Mutations in a minibinder against a Kiloniella Hpt domain-containing protein

The target is an Hpt domain-containing protein from Kiloniella.

Target sequence: MWPKVAEVSCPTLKGEHRTISQAIEQDLSSRSNEFPIRDDCVIQALSDEVGADMIPFLVERFRCDLQMHLDGVVGAVNDTDGEQLERESHTLKSVSGTFGAVRLQQLMTEINECCRRDEVKKALELAGNVKTIGQLTMKAYLKD

Starting binder sequence: MSEAFRRFVRIASKRPWKEATKLTAQLFTNFLNGTAPEAEKDFPPDEREASRLFSELTLEEIIEATKTLKRIDKARKAAQ

This is the structural model for those sequences.
């Protein structure tokens, strides 16, 4: 479970902090919501390039790598480690794009850009969506 | 791309695309099944080295190697 960006320990932040967190997600509008979890045209193009026989192997390796790097993002968020978050988001952006995981790719791109601009607080807020989108992505690639 | 990538491609590209793909698929199968030591014990020296190098490649490098092997084979056939 990812930590919430806004801790709910101060009574003076009650209603506003919940609304602000939701608004930040909507305003930062990880444009990932506008993308499908999986773009089959990208997978088909990959299949055409590497041969259809290779796809099951590559997808299984993709899922393994995906899980490892998603765990890395969780760890970076828990440790407030902007450098690790930058490294993990960079890797996830690239591998997601290669396999057509376009929603995860968009989210990782936005997180990585924030990290590169030293906007770590904003990157951590975007990372609140990673577990959900990561789980949807893993599920979408179980039967290739 | 890493030195392991370049060396892997060099070894695998000595084969026609079909054989290079078969080697790559075998390396995947051995890795995924955890059977590399037994399945590869009778590999020729160059294929054993290719297996060692393969284990060092990132997913992106494996994909690029597969594409590169296909391009090399295509170029080789066009020159014949």

All structures and binding effects described here are computed, not measured.

Trial 1 changes binder T to R at position 58, and predicted binding is on par with that of the starting design. Either residue at this loop position only grazes target R61, so the longer, charged side chain appears to add little. The starting design remains the incumbent, the best design so far and the basis for the next trial.

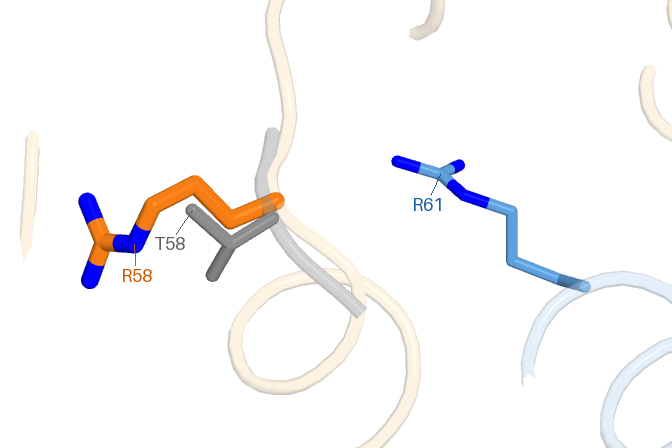
T to R at position 58 near target R61, with the old side chain gray, the new one orange and target residues blue. These views use one predicted model apiece and draw its polar contacts as dashes; the text follows the consensus of the predictions, so the two can differ.

Trial 2 combines L to R at position 32 with L to T at position 59, and predicted affinity is neither gained nor lost. Binder R32 replaces packing against target E60 with a salt bridge. Binder T59 hydrogen-bonds to target R61 and D65 and still meets F99, but lacks leucine's contact with F62. The polar bonds may offset lost packing, although the mutations are not separated. Neither is kept.

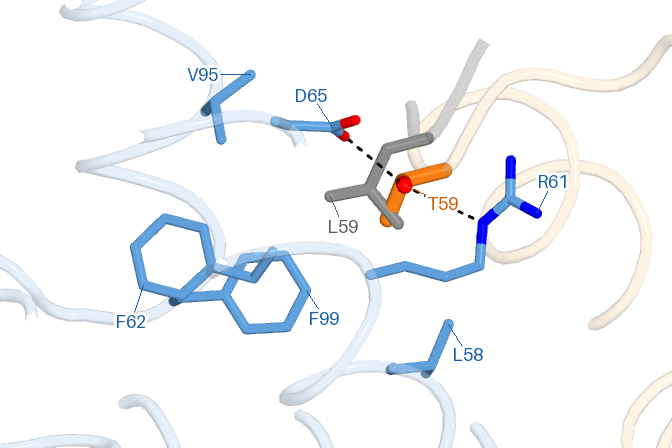
L to T at position 59, with target L58, R61, F62, D65, V95 and F99.

Trial 3 introduces F to I at position 28, and the variant is predicted to bind far better. In binder helix 2, the phenylalanine touches target M54, F57 and L58, whereas isoleucine keeps only F57. However, binder F31 now reaches target R61, and binder L32 reaches target R61 and C64. The smaller side chain probably lets this stretch of helix settle against the target. The variant becomes the incumbent.

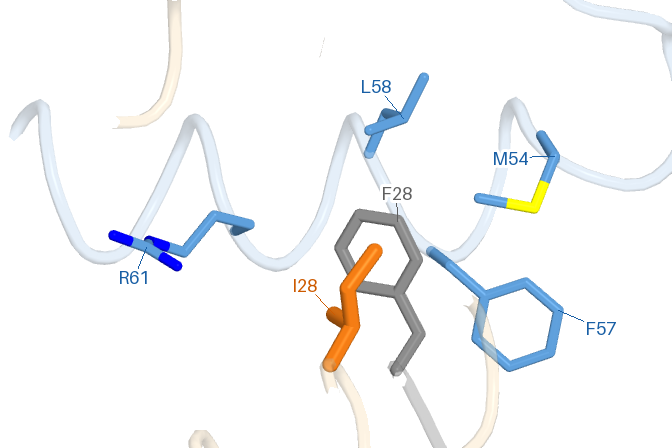
F to I at position 28, with target M54, F57, L58 and R61.

Trial 4 swaps A to I at position 25 and L to A at position 32, which is expected to leave a weaker binder. Binder I25 touches target M54 as well as F57, but binder A32 retains only target E60, giving up R61 and C64. The shortening at position 32 may outweigh the added packing, though neither mutation is tested alone. Both are dropped.

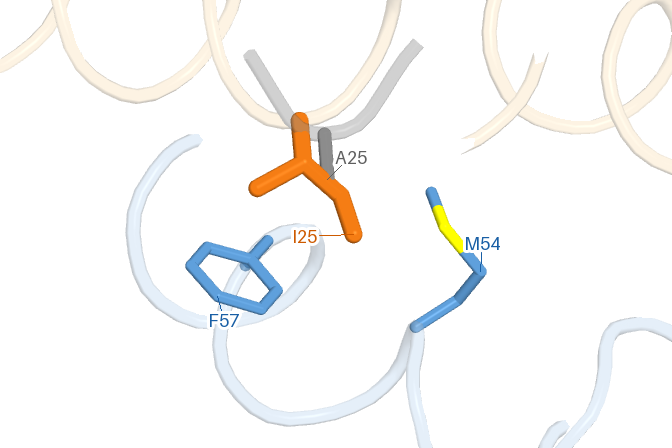
A to I at position 25, with target M54 and F57.

In trial 5, the variant with I to R at position 63 and K to E at position 70 shows far poorer predicted binding. In the incumbent's helix 5, I63 rests against target T98 and F99, while binder K70 hydrogen-bonds to the backbone of target D48. The variant cannot be placed reliably, so its contacts are unknown. A buried charge at position 63, or repulsion between binder E70 and target D48 and E49, could be responsible. The incumbent stands.

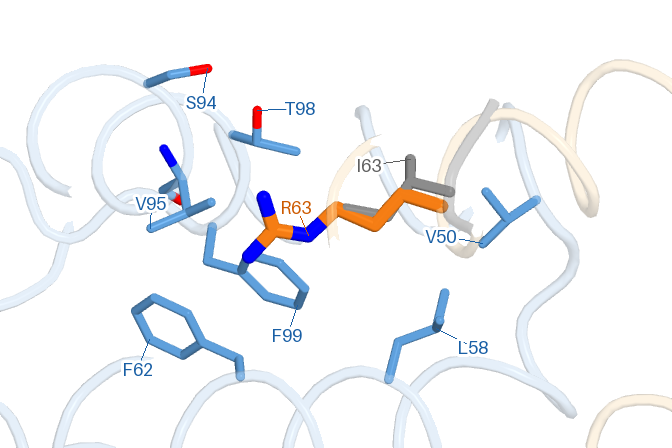
I to R at position 63, overlaid on the earlier design's pose, with target residues including L58, T98 and F99.

Trial 6 changes L to N at position 59, and the modelled complex is far less tightly bound than the incumbent's. The leucine lies among target R61, F62, D65, V95 and F99. No dependable arrangement emerges for the variant, but a polar amide is probably a poor match for the nonpolar part of this pocket. Leucine is retained.

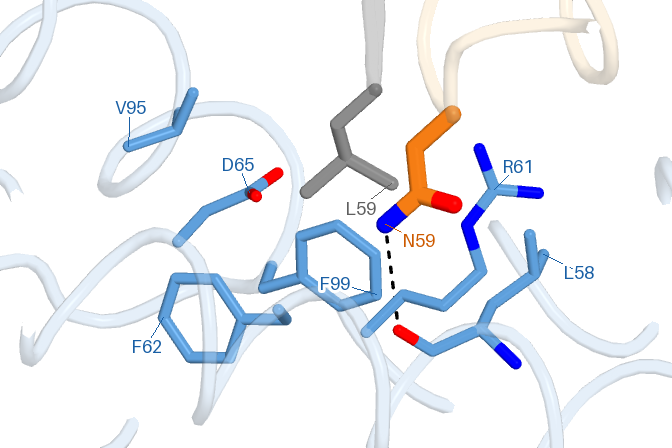
L to N at position 59, with target L58, R61, F62, D65, V95 and F99.

Trial 7 assesses I to W at position 28 with L to Y at position 59, and computed binding is far weaker than the incumbent's. Binder W28, like isoleucine, touches only target F57. Binder Y59 gains target T98 but loses R61 and F62, and binder L32 parts from target C64. Either large ring could be shifting the helices out of place. Neither mutation is kept.

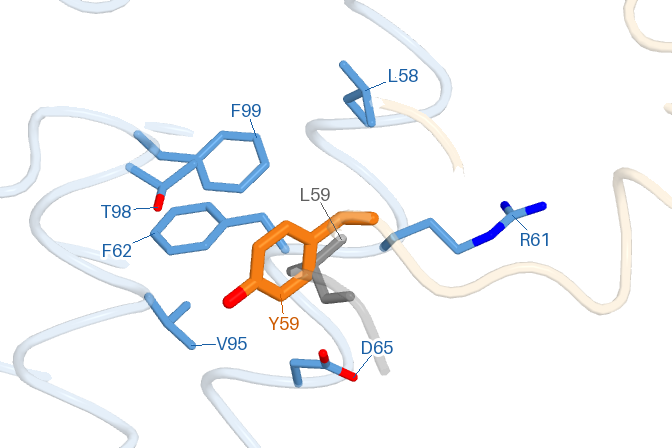
L to Y at position 59, with target residues including R61, F62, V95, T98 and F99.

In trial 8, as a result of L to Y at position 59 and E to L at position 60, much predicted affinity is lost. Binder Y59 keeps leucine's partners and adds a hydrogen bond to the backbone of target L58. Binder L60 lies against target S94 and V95, where glutamate only skimmed S94. These contacts do not explain the loss, although tyrosine's presence in both this trial and trial 7 suggests that it crowds the pocket. The pair is discarded.

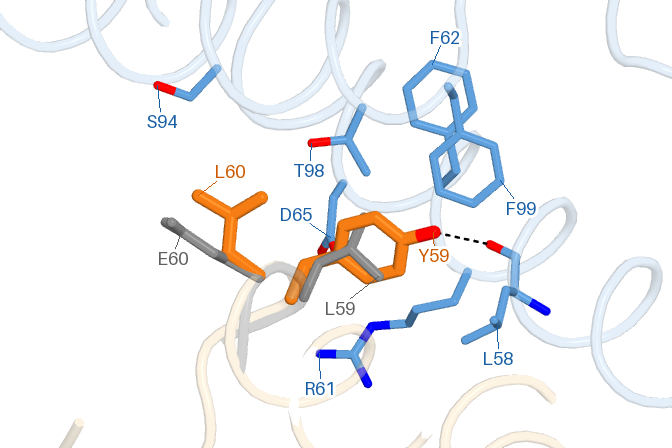
L to Y at position 59 and E to L at position 60, with target residues including L58, F62, S94 and F99.

Trial 9 pairs F to Q at position 31 with K to A at position 70, and the variant is predicted to bind about the same. Binder Q31 trades packing against target R61 for a hydrogen bond, while binder A70 loses the bond to the backbone of target D48. The salt bridge to target E49 passes from binder K67 to R71. These exchanges may balance, and the incumbent is unchanged.

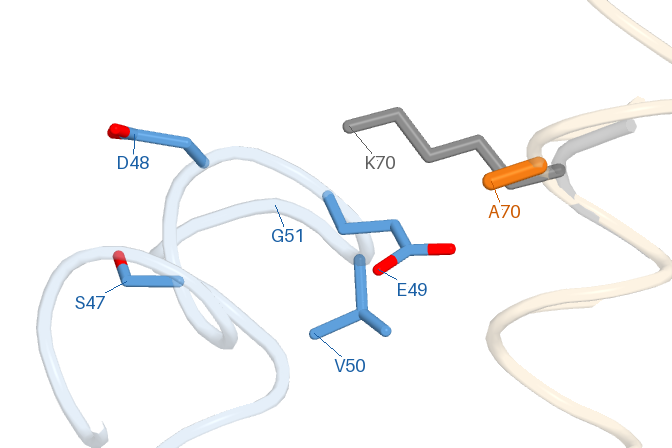
K to A at position 70, with target S47 through G51.

Trial 10 substitutes I to Y at position 28, which is expected to leave a far weaker binder. The tyrosine still lies against target F57, reaches R61 and hydrogen-bonds to the backbone of both. Yet binder F31 and L32 lose the contacts gained in trial 3, supporting the inference that an aromatic ring here props the helix away from the target. Isoleucine stays.

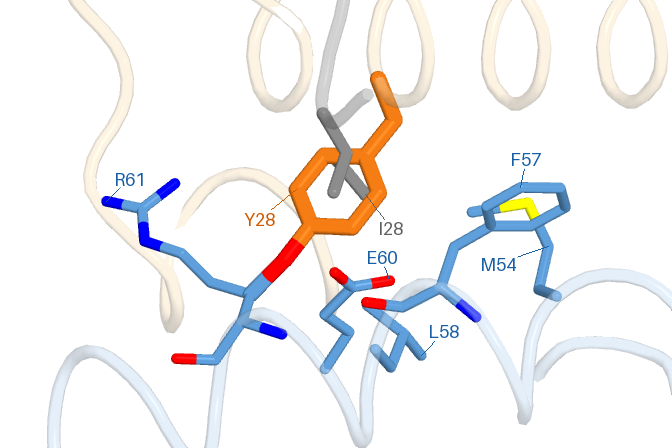
I to Y at position 28, with target M54, F57, L58, E60 and R61.

In trial 11, the variant with L to F at position 32 shows far poorer computed binding. The ring keeps target E60 and C64 but loses R61. A flexible, branched leucine may fit this helical surface better than a flat ring, though the contact change is modest for so large a drop. The mutation is dropped.

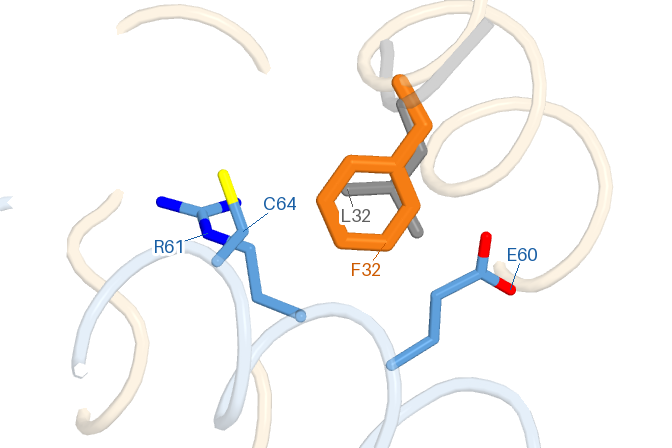
L to F at position 32, with target E60, R61 and C64.

Trial 12 changes T to S at position 21, and the modelled complex binds more tightly than the incumbent's. Serine preserves the contact with target M54, binder W17 gains target V50 and M54, and binder E60 gains a hydrogen bond to target S94. Removing a methyl group plausibly lets the tryptophan, one helical turn away, approach this nonpolar patch. The variant becomes the incumbent.

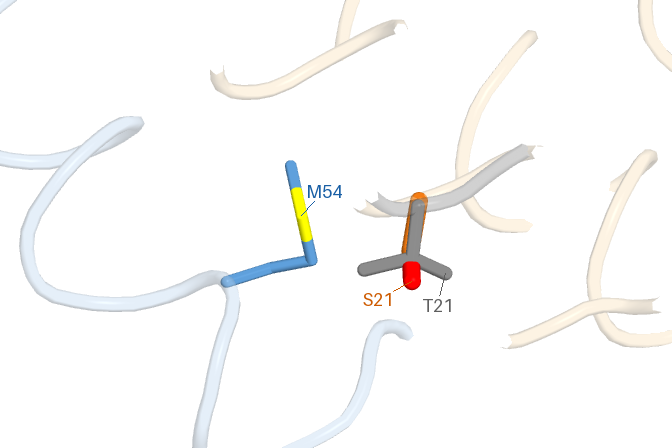
T to S at position 21, with target M54.

Trial 13 assesses K to R at position 70, and predicted binding is level with the incumbent's. Arginine keeps lysine's contacts with target D48 and V50, adds a hydrogen bond to the E49 backbone and touches G51. Extra contacts here apparently count for little, and lysine is retained.

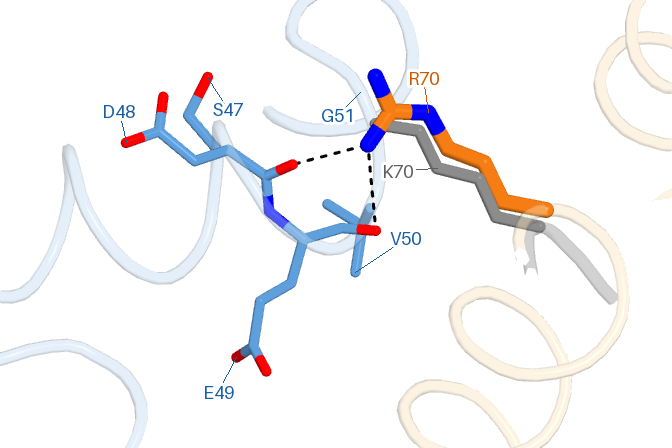
K to R at position 70, with target S47 through G51.

In trial 14, E to M at position 60 and T to W at position 66 bring a large loss of predicted affinity. Binder M60 exchanges the hydrogen bond to target S94 for contact with T98. Binder W66 keeps target V50 and M54 and bonds to the V50 backbone, but binder W17 and S21 lose their hold on that patch. The bulky indole may displace them, although its effect is not isolated. Neither mutation is kept.

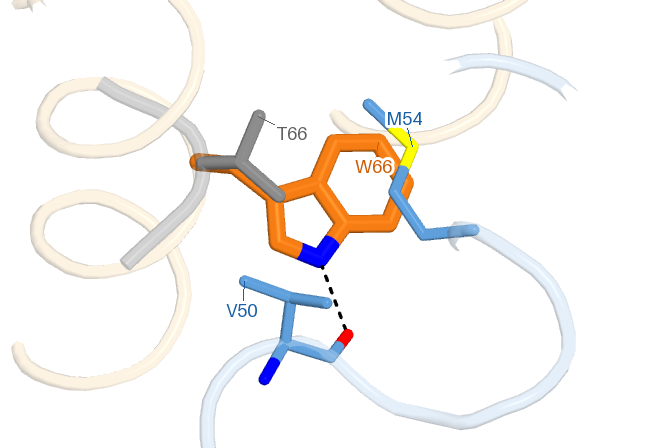
T to W at position 66, with target V50 and M54.

Trial 15 introduces K to H at position 70, and the variant is predicted to bind about as well as the incumbent. Histidine stays against target V50 while the backbone hydrogen bond moves from target D48 to E49. Binder K22 and A25 also meet the start of the target chain, with no evident benefit. Lysine again stays.

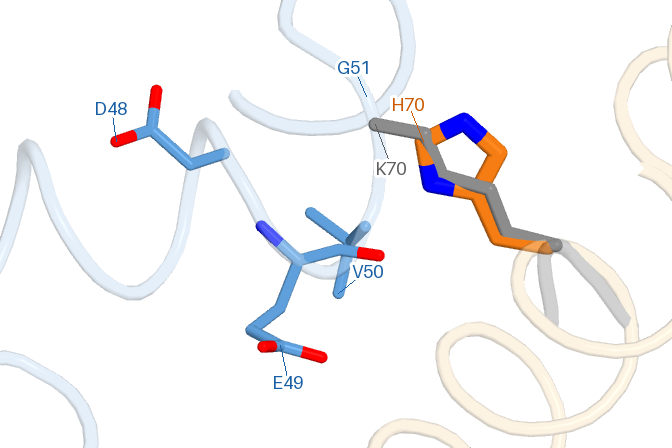
K to H at position 70, with the old binder overlaid on the new pose and target D48 through G51.

Trial 16 swaps E to L at position 60 and I to V at position 63, which is expected to leave a stronger binder. Binder L60 gives up the hydrogen bond to target S94 and spreads over S94, V95 and T98. The smaller binder V63 keeps target T98 and F99. Broader nonpolar packing may explain the gain, with valine perhaps making room, but neither mutation can be credited alone. Both are carried forward.

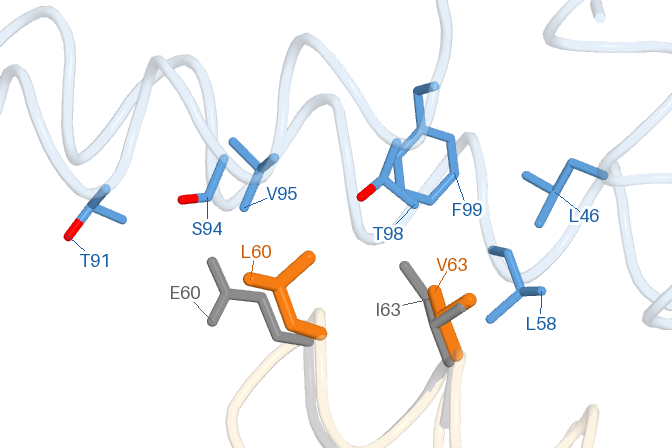
E to L at position 60 and I to V at position 63, with target residues including S94, V95, T98 and F99.

The best design of the series carries S21, I28, L60 and V63. It is predicted to bind far better than the starting design, and its interface is modelled with confidence.

Final binder sequence: MSEAFRRFVRIASKRPWKEASKLTAQLITNFLNGTAPEAEKDFPPDEREASRLFSELTLLEIVEATKTLKRIDKARKAAQ

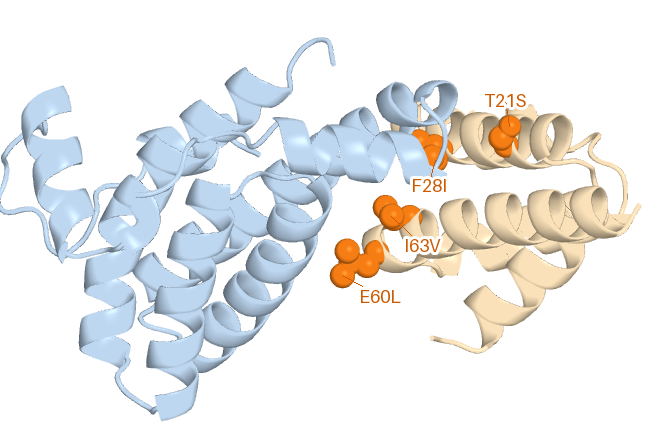
The final complex, with the target pale blue, the binder pale orange and side chains that differ from the start as orange spheres.

The predictions favor a largely nonpolar interface carried by binder helices 2 and 5. On helix 2, they favor a small serine at position 21 beside W17 at the target's V50 and M54 patch, a compact isoleucine at 28 against target F57, and leucine at 32 across target E60, R61 and C64. On helix 5, they favor leucine at 59 in the pocket lined by target F62, V95 and F99, and leucine at 60 paired with valine at 63 along target S94, V95, T98 and F99. Threonine at 59 with arginine at 32 is tolerated in the starting design, and binder position 70 accepts lysine, arginine or histidine.

The predictions disfavor aromatic rings at binder positions 28 and 32 and asparagine at 59. On the less certain evidence of paired mutations, they also argue against alanine at 32, tyrosine at 59, arginine at 63, glutamate at 70 and tryptophan at 66. Added hydrogen bonds do not reliably improve predicted binding, whereas side chains that leave their neighbors room to pack tend to fare well.